A largely helical surface that mixes aromatic and aliphatic side chains with acids and amides poses a chemical problem: a binder must cover the nonpolar groups without stranding the polar ones away from water. The site considered here belongs to a PRD domain-containing protein from Erysipelotrichales, possibly represented by a single domain, and the binder is a 90-residue helical miniprotein. All structures and binding effects described here are computed predictions, not measurements.

Target sequence: MDPNIEDIPFVGIEDLIIEDTFSDFNQYFKDYMDEDQLIQFDKNILHNFSLSNLMNTLIILNPIKLLEQVANALDVLQKYLQIRFSNRTCFGLYVHICCLIERLVVSRMGEYKPSDDFLREHKDFVEYVQKAFKPVEDFYGVEIPTEEIIYIFNYVKNN

Starting binder: SKEEFDKIVNEENEKNKQEVMPYFLEKAIKPNVKELEKDLEKAKKLKKKFEERAKKSSGSKKQFLEIFISIIEAVIKILEKLIKEKKKEQ

Backbone model:
Amino acid sequence: MDPNIEDIPFVGIEDLIIEDTFSDFNQYFKDYMDEDQLIQFDKNILHNFSLSNLMNTLIILNPIKLLEQVANALDVLQKYLQIRFSNRTCFGLYVHICCLIERLVVSRMGEYKPSDDFLREHKDFVEYVQKAFKPVEDFYGVEIPTEEIIYIFNYVKNN
Amino acid sequence: SKEEFDKIVNEENEKNKQEVMPYFLEKAIKPNVKELEKDLEKAKKLKKKFEERAKKSSGSKKQFLEIFISIIEAVIKILEKLIKEKKKEQ
């Protein structure tokens, strides 16, 4: 039962350039900034980069507001999972989930059947995503299908 | 519009630069010119590395790299100013 799902393209260059550029910058600035300051700086830059991508991708929703809300939800999800997402994982999730929310706003929900095996094996993950994204769902009047949570899991798994 | 988008991105880039610069400035002043010149050469090498990546990139990835280049350019200018001032004290 394969869902009909399209890969979200990383715009332009492969993940390695994004990660290598952050790594090289952080290596230079580590003598000037501590780890928490560098993490926050990298996160702010990643936000800007994601916004630039979304301005070219989203048609209907305001990418500034949507990205802010998705980023907040992902911060909550990271707290529930007790892990920190890499810049690559964050970039992939920012773009993927923002595009997903716009699809849900414009499209009626199709036929969705839950993946029984995934739901049983990863119940806590599904609950964490549902709790973390409840504010986004409420604001836009949408519901993230459980089969889309599988793709979020895949981004997080490949962290 | 494109003008509104460019304004928002530019404002965020300046904000990010302003977040880095105080931390850099706090520790950038060094007692001898040779250490400042060493930092300057590291910054110039990093800028060149990012410029080479930007030349091979397009679209939003090039814009991403230009953000970092802009920050490194500011660092270079400050280091050059500090070196010039330190040499005057001699």

Each design is made from, and compared with, the template, meaning the best binder so far. Residues belong to the binder unless assigned to the target.

## Design 1

p.Phe50His + p.Arg53His + p.Gln63Leu is predicted to weaken binding greatly. In the template, Phe50 rests against target Thr21, Asp24 and Phe25, while Arg53 hydrogen-bonds to target Thr21 and forms a salt bridge with target Asp24; Gln63 is peripheral. The variant cannot be placed reliably. Histidine, shorter than arginine and mostly neutral, probably cannot sustain that salt bridge.

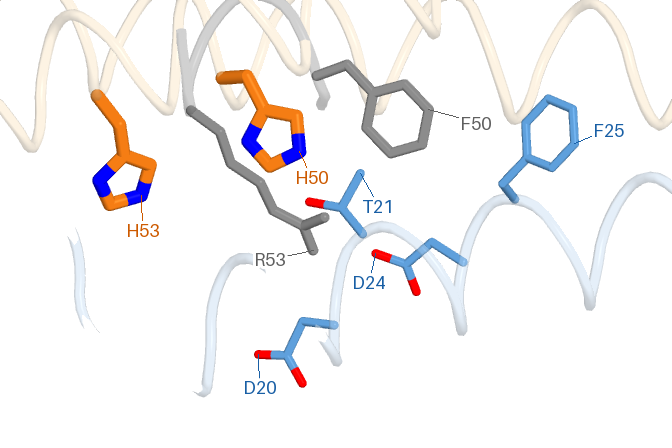
p.Phe50His and p.Arg53His overlaid on the template pose by target Thr21, Asp24 and Phe25, with old side chains gray, new ones orange and target residues blue. Only one of the repeated predictions is pictured each time, with dashes for its possible hydrogen bonds; only those that persist from model to model count as bonds in the text.

## Design 2

p.Tyr23Arg + p.Phe24Gln + p.Arg53Phe underperforms badly in silico. Arg23 loses the tyrosine's contact with target Met33 and Gln37. Gln24 reaches those residues but abandons target Phe29 and Tyr32, and Phe53 finds no lasting partner. Forfeiting aromatic packing and a salt bridge together may explain the loss.

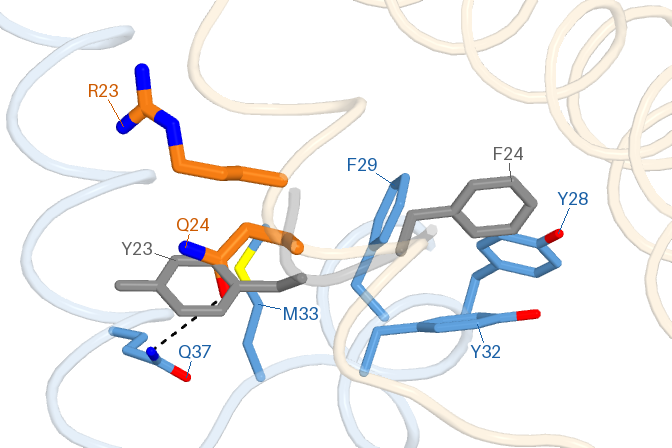
p.Phe24Gln and p.Tyr23Arg near target Phe29, Tyr32, Met33 and Gln37.

## Design 3

A large drop in predicted binding follows p.Ala43His + p.Leu46Asp + p.Arg53Leu, and no dependable pose emerges. Ala43 and Leu46 originally lie against target Tyr28, with Leu46 also touching target Asp24. The changes would plausibly set one carboxylate beside another while removing the compensating charge of Arg53.

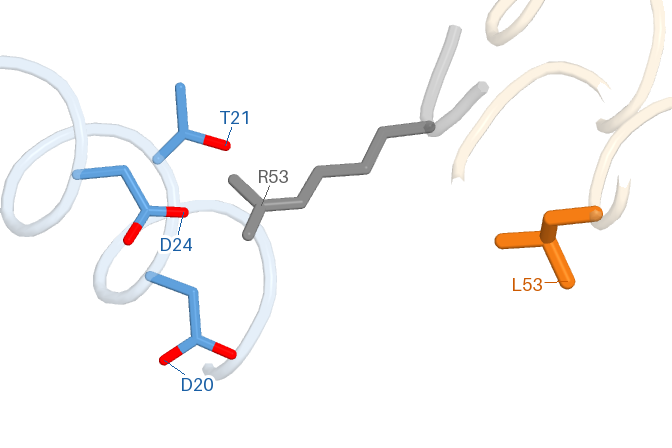
p.Arg53Leu overlaid on the template pose beside target Asp20, Thr21 and Asp24.

## Design 4

p.Asp39Glu alone is predicted to weaken binding sharply. Asp39, in the second helix, hydrogen-bonds to target Tyr32. Glutamate keeps the charge but adds a methylene, so reach may matter here, although the variant's uncertain placement leaves this unconfirmed.

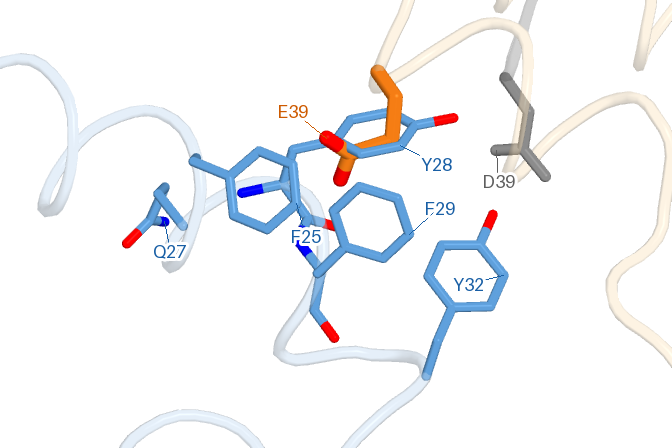
p.Asp39Glu overlaid on the template pose near target Tyr28 and Tyr32.

## Design 5

p.Asn16Glu is predicted to strengthen binding. Like asparagine, Glu16 in the first helix touches target Phe41 and Ile45, but it also hydrogen-bonds to target Asn44, which Glu19 ceases to do. The longer side chain apparently lays its methylenes along the nonpolar surface while its carboxylate reaches the amide. This design becomes the template.

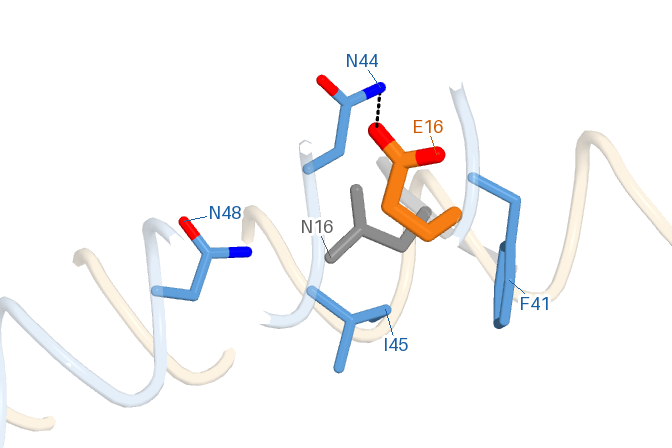
p.Asn16Glu among target Phe41, Asn44, Ile45 and Asn48.

## Design 6

With p.Phe5Ile + p.Arg53His + p.Ile71Val, the binder underperforms severely in silico. The template's Phe5 covers target Leu51, Met55, Pro63 and Ile64, and Ile71 meets target Phe25, Phe29 and Phe41. No trustworthy pose remains. Smaller side chains could leave gaps at both patches, and the Arg53 salt bridge is presumably lost again.

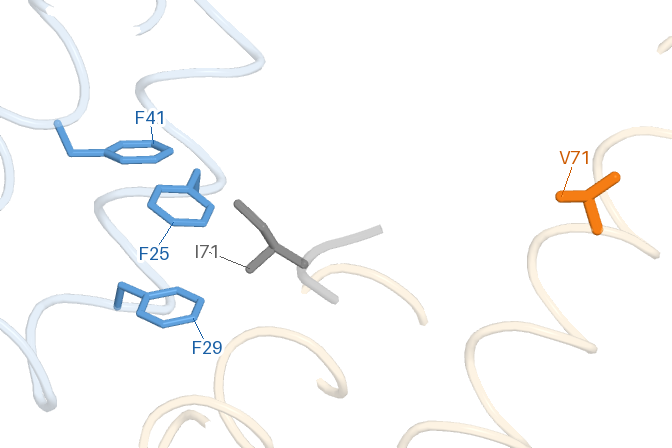
p.Ile71Val overlaid on the template pose against target Phe25, Phe29 and Phe41.

## Design 7

The single change p.Ala43Gln is predicted to weaken binding substantially. The methyl group of Ala43 sits against target Tyr28. Glutamine may be too bulky for so close an approach, though the variant yields no reliable structure to show a clash.

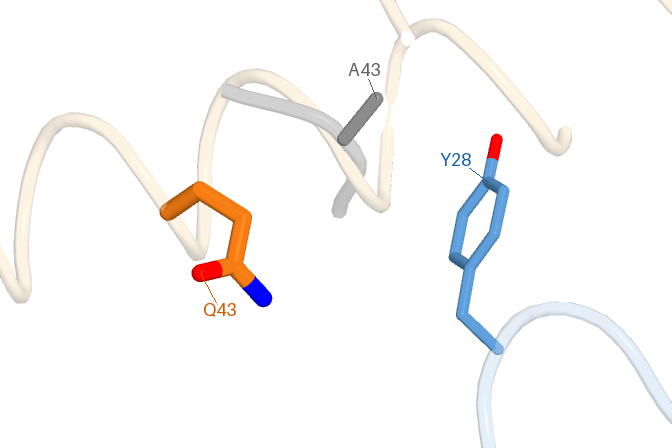
p.Ala43Gln overlaid on the template pose beside target Tyr28.

## Design 8

p.Glu12Arg + p.Glu35Lys + p.Lys61Leu outperforms the template in silico. Lys61, in the third helix, touched only target Phe49, whereas Leu61 also engages target Glu14, Ile17 and Ile18. Arg12 settles against target Asn48, position 35 stays clear of the interface, and Ser60 gains a hydrogen bond to target Ser52. Leucine suits this mostly nonpolar patch, but its contribution is not isolated. All three changes enter the template.

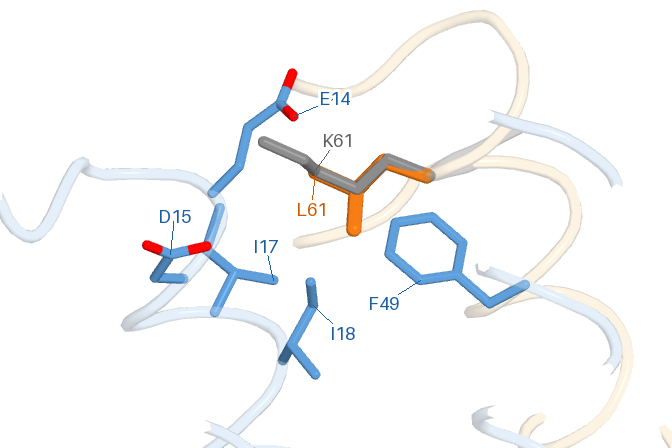
p.Lys61Leu near target Glu14, Ile17, Ile18 and Phe49.

## Design 9

p.Ile8Phe + p.Lys42His + p.Phe64Ile is predicted to weaken binding. Phe8 gains contact with target Ile64, and His42 stays on target Tyr28. The binder's Ile64 retains target Phe22, Ile45 and Phe49 but no longer reaches target Ile18 or Thr21, suggesting that it underfills the space the ring occupied.

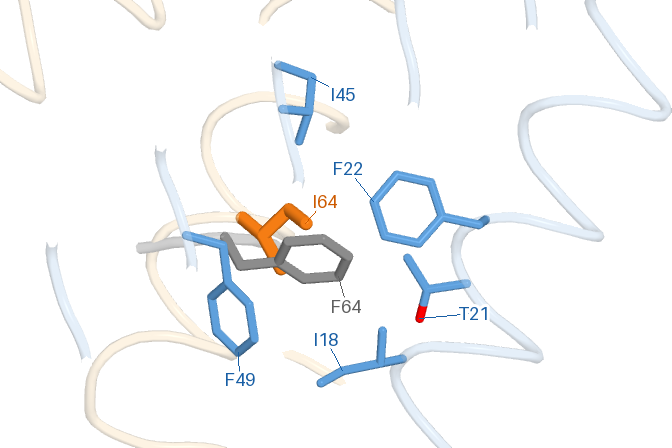
p.Phe64Ile among target Ile18, Thr21, Phe22, Ile45 and Phe49.

## Design 10

In silico, p.Ala43Gly + p.Phe64Tyr + p.Leu65Ile underperforms by a wide margin. Gly43 only grazes target Tyr28, and Ile65 draws back from target Ile17 and Thr21. Tyr64 hydrogen-bonds to target Asp42 but loses target Phe22. The new bond seems insufficient to repay the looser packing.

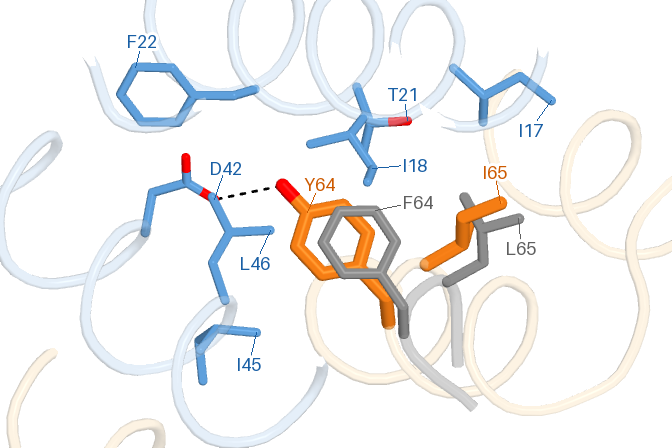
p.Phe64Tyr and p.Leu65Ile near target Ile17, Thr21, Phe22 and Asp42.

## Design 11

Binding is predicted to weaken markedly with p.Phe5Arg + p.Lys27Leu + p.Phe68Arg. The pose shifts, and Arg5 trades its nonpolar patch for a hydrogen bond to target Asn56. Leu27 keeps contact with target Tyr32, but Arg68 loses target Phe22 and Phe41. Placing a charge within this aromatic cluster is probably costly.

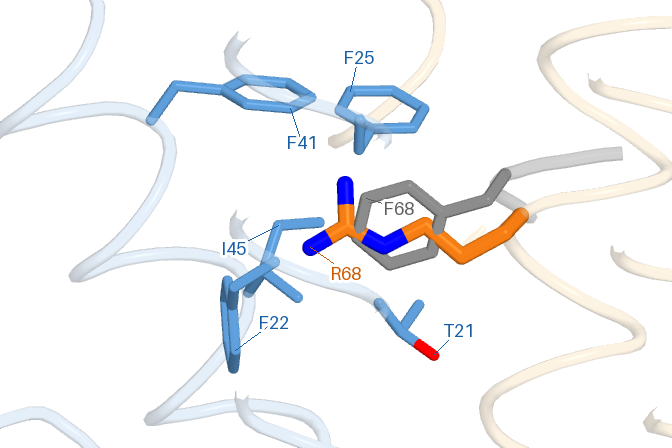
p.Phe68Arg among target Thr21, Phe22, Phe25, Phe41 and Ile45.

## Design 12

p.Ala28Val + p.Phe64Tyr + p.Leu79Ala falls far short of the template in silico. Val28 gains packing with target Tyr32 and Met33, while Ala79 loses a marginal contact with target Tyr28. This time Tyr64 leaves target Ile18, Thr21, Phe22 and Ile45 and hydrogen-bonds to the backbone of target Asn48. Both tyrosine models suggest that the hydroxyl disturbs the ring's seating.

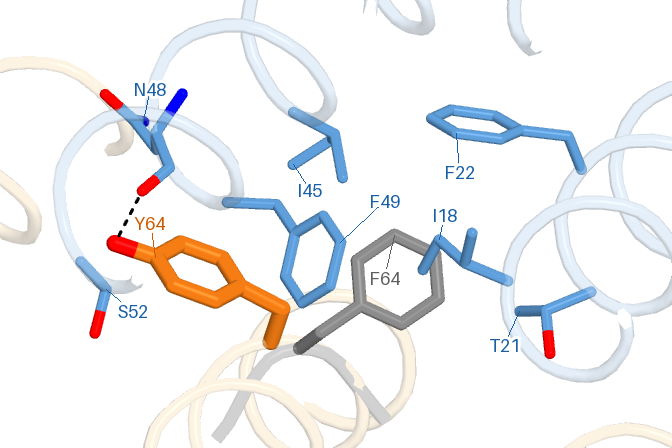
p.Phe64Tyr near target Phe22, Asn48, Phe49 and Ser52.

## Design 13

p.Ala28His + p.Lys42Tyr + p.Phe68Tyr is predicted to weaken binding greatly. His28 makes no stable contact, and Tyr42 stays against target Tyr28. Tyr68 keeps the phenylalanine's partners and adds a hydrogen bond to target Asp42. Although Lys2 and Val9 lose contacts, the interface offers no clear explanation for so large an effect.

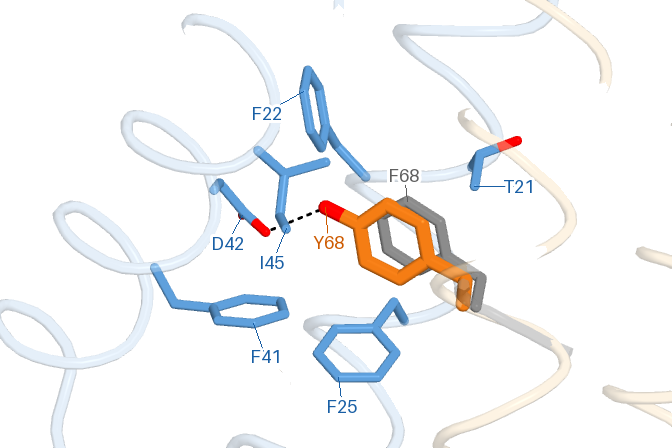
p.Phe68Tyr near target Phe22, Phe25, Phe41 and Asp42.

## Design 14

The combination p.Phe24His + p.Phe50Tyr + p.Ile72Glu underperforms heavily in silico, and its placement is unresolved. In the template, Phe24 meets target Phe29 and Tyr32, Phe50 meets target Phe25 and its neighbours, and Ile72 skims target Phe29. Each change adds polarity beside aromatic surface, probably raising the cost of shedding water.

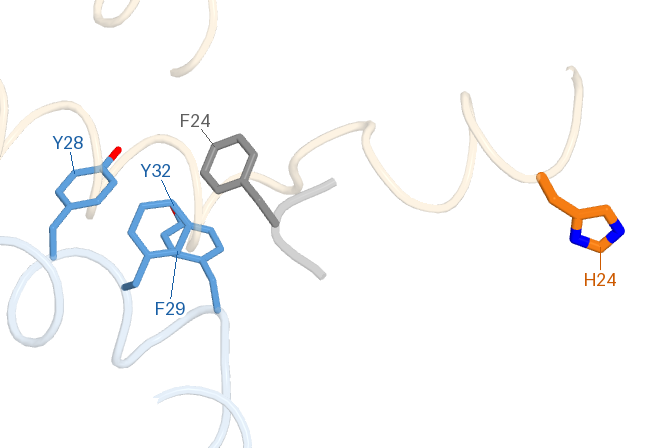
p.Phe24His overlaid on the template pose near target Tyr28, Phe29 and Tyr32.

## Design 15

Weaker binding is predicted for p.Phe24Met + p.Phe50Leu + p.Leu61Ile. Met24 preserves contact with target Phe29 and Tyr32. However, Leu50 loses target Asp24 and Phe25 and scarcely reaches target Thr21, while Ile61 loses target Ile17. Shape and size appear to matter even among hydrophobic side chains.

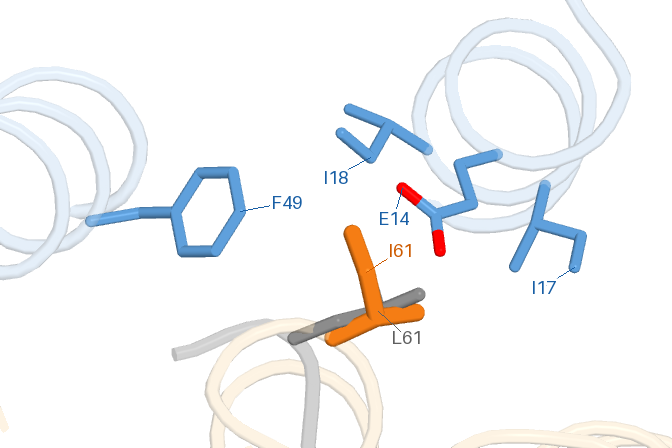
p.Leu61Ile near target Glu14, Ile17, Ile18 and Phe49.

## Design 16

p.Glu16Gln + p.Phe24Glu + p.Leu65Phe underperforms considerably in silico. Gln16 lacks the hydrogen bond to target Asn44 and the contact with target Phe41. Glu24 merely brushes target Tyr28 and Phe29, whereas Phe65 keeps the leucine's partners. The first two changes are the likelier causes, but neither is isolated.

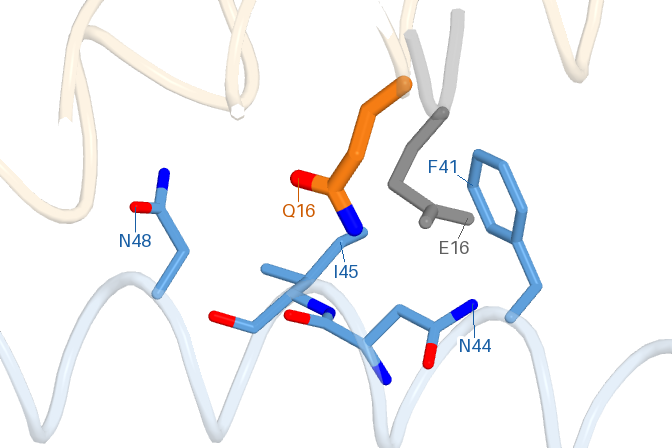
p.Glu16Gln among target Phe41, Asn44, Ile45 and Asn48.

## Design 17

p.Glu16Pro + p.Ile29Lys + p.Ser60Ala is predicted to weaken binding. Pro16 still touches target Phe41 and Ile45 but cannot hydrogen-bond to target Asn44, a role Glu19 resumes. Ala60 gives up the bond to target Ser52, and position 29 remains outside the interface. Proline may also distort the first helix, since Lys2 and Phe5 lose contacts.

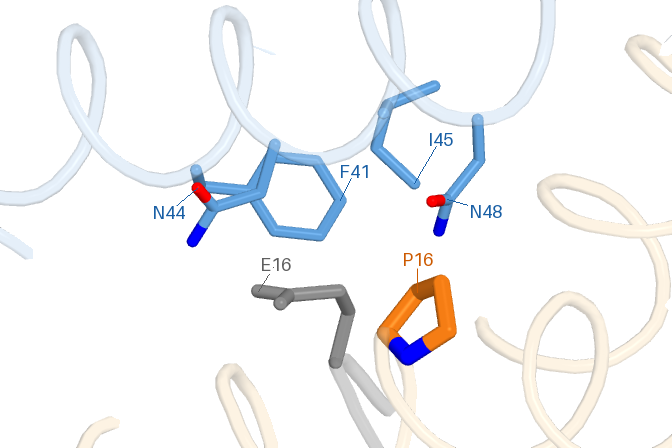
p.Glu16Pro beside target Phe41, Asn44 and Ile45.

## Design 18

p.Lys2Glu + p.Phe24Trp + p.Ile72Val underperforms in silico. Glu2 still touches target Met55, Trp24 still meets target Phe29 and Tyr32, and Val72 loses only a glancing contact. Ser60 and Ile67 lose their respective links to target Ser52 and Ile45, but these modest differences do not identify a cause.

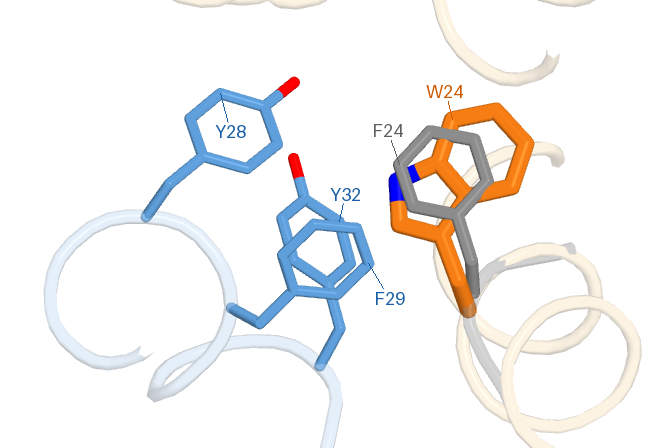
p.Phe24Trp near target Tyr28, Phe29 and Tyr32.

## Final design and site preferences

The best binder overall is design 8, carrying p.Glu12Arg + p.Asn16Glu + p.Glu35Lys + p.Lys61Leu. It far outperforms the starting binder in silico, and its interface is predicted with confidence.

Final binder: SKEEFDKIVNERNEKEKQEVMPYFLEKAIKPNVKKLEKDLEKAKKLKKKFEERAKKSSGSLKQFLEIFISIIEAVIKILEKLIKEKKKEQ

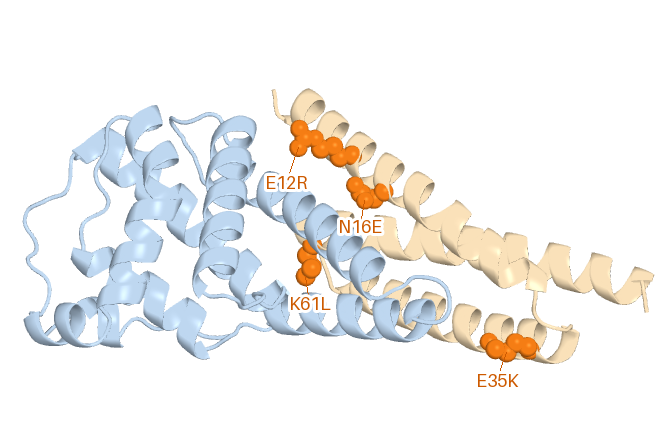
The whole final complex, with the target pale blue, the binder pale orange and side chains differing from the start as orange spheres.

The predictions favor a hydrophobic centre in which Phe50, Phe64, Phe68 and Ile71 cover the surface formed by target Phe22, Phe25, Phe41, Ile45 and Phe49. Leu61 extends it toward target Ile17 and Ile18, Phe24 toward target Phe29 and Tyr32, and Phe5 toward target Met55 and Pro63. Around it, they favor polar groups of suitable reach: Glu16 for target Asn44, Asp39 for target Tyr32, Arg53 for target Thr21 and Asp24, and Ser60 for target Ser52. Alanine suits position 43, against target Tyr28.

They disfavor shrinking the central side chains, adding hydroxyls or charges to them, removing the positive charge at 53, lengthening Asp39 or enlarging Ala43. Only the preferences at 16, 39 and 43 rest on single changes; the others are inferred from combinations.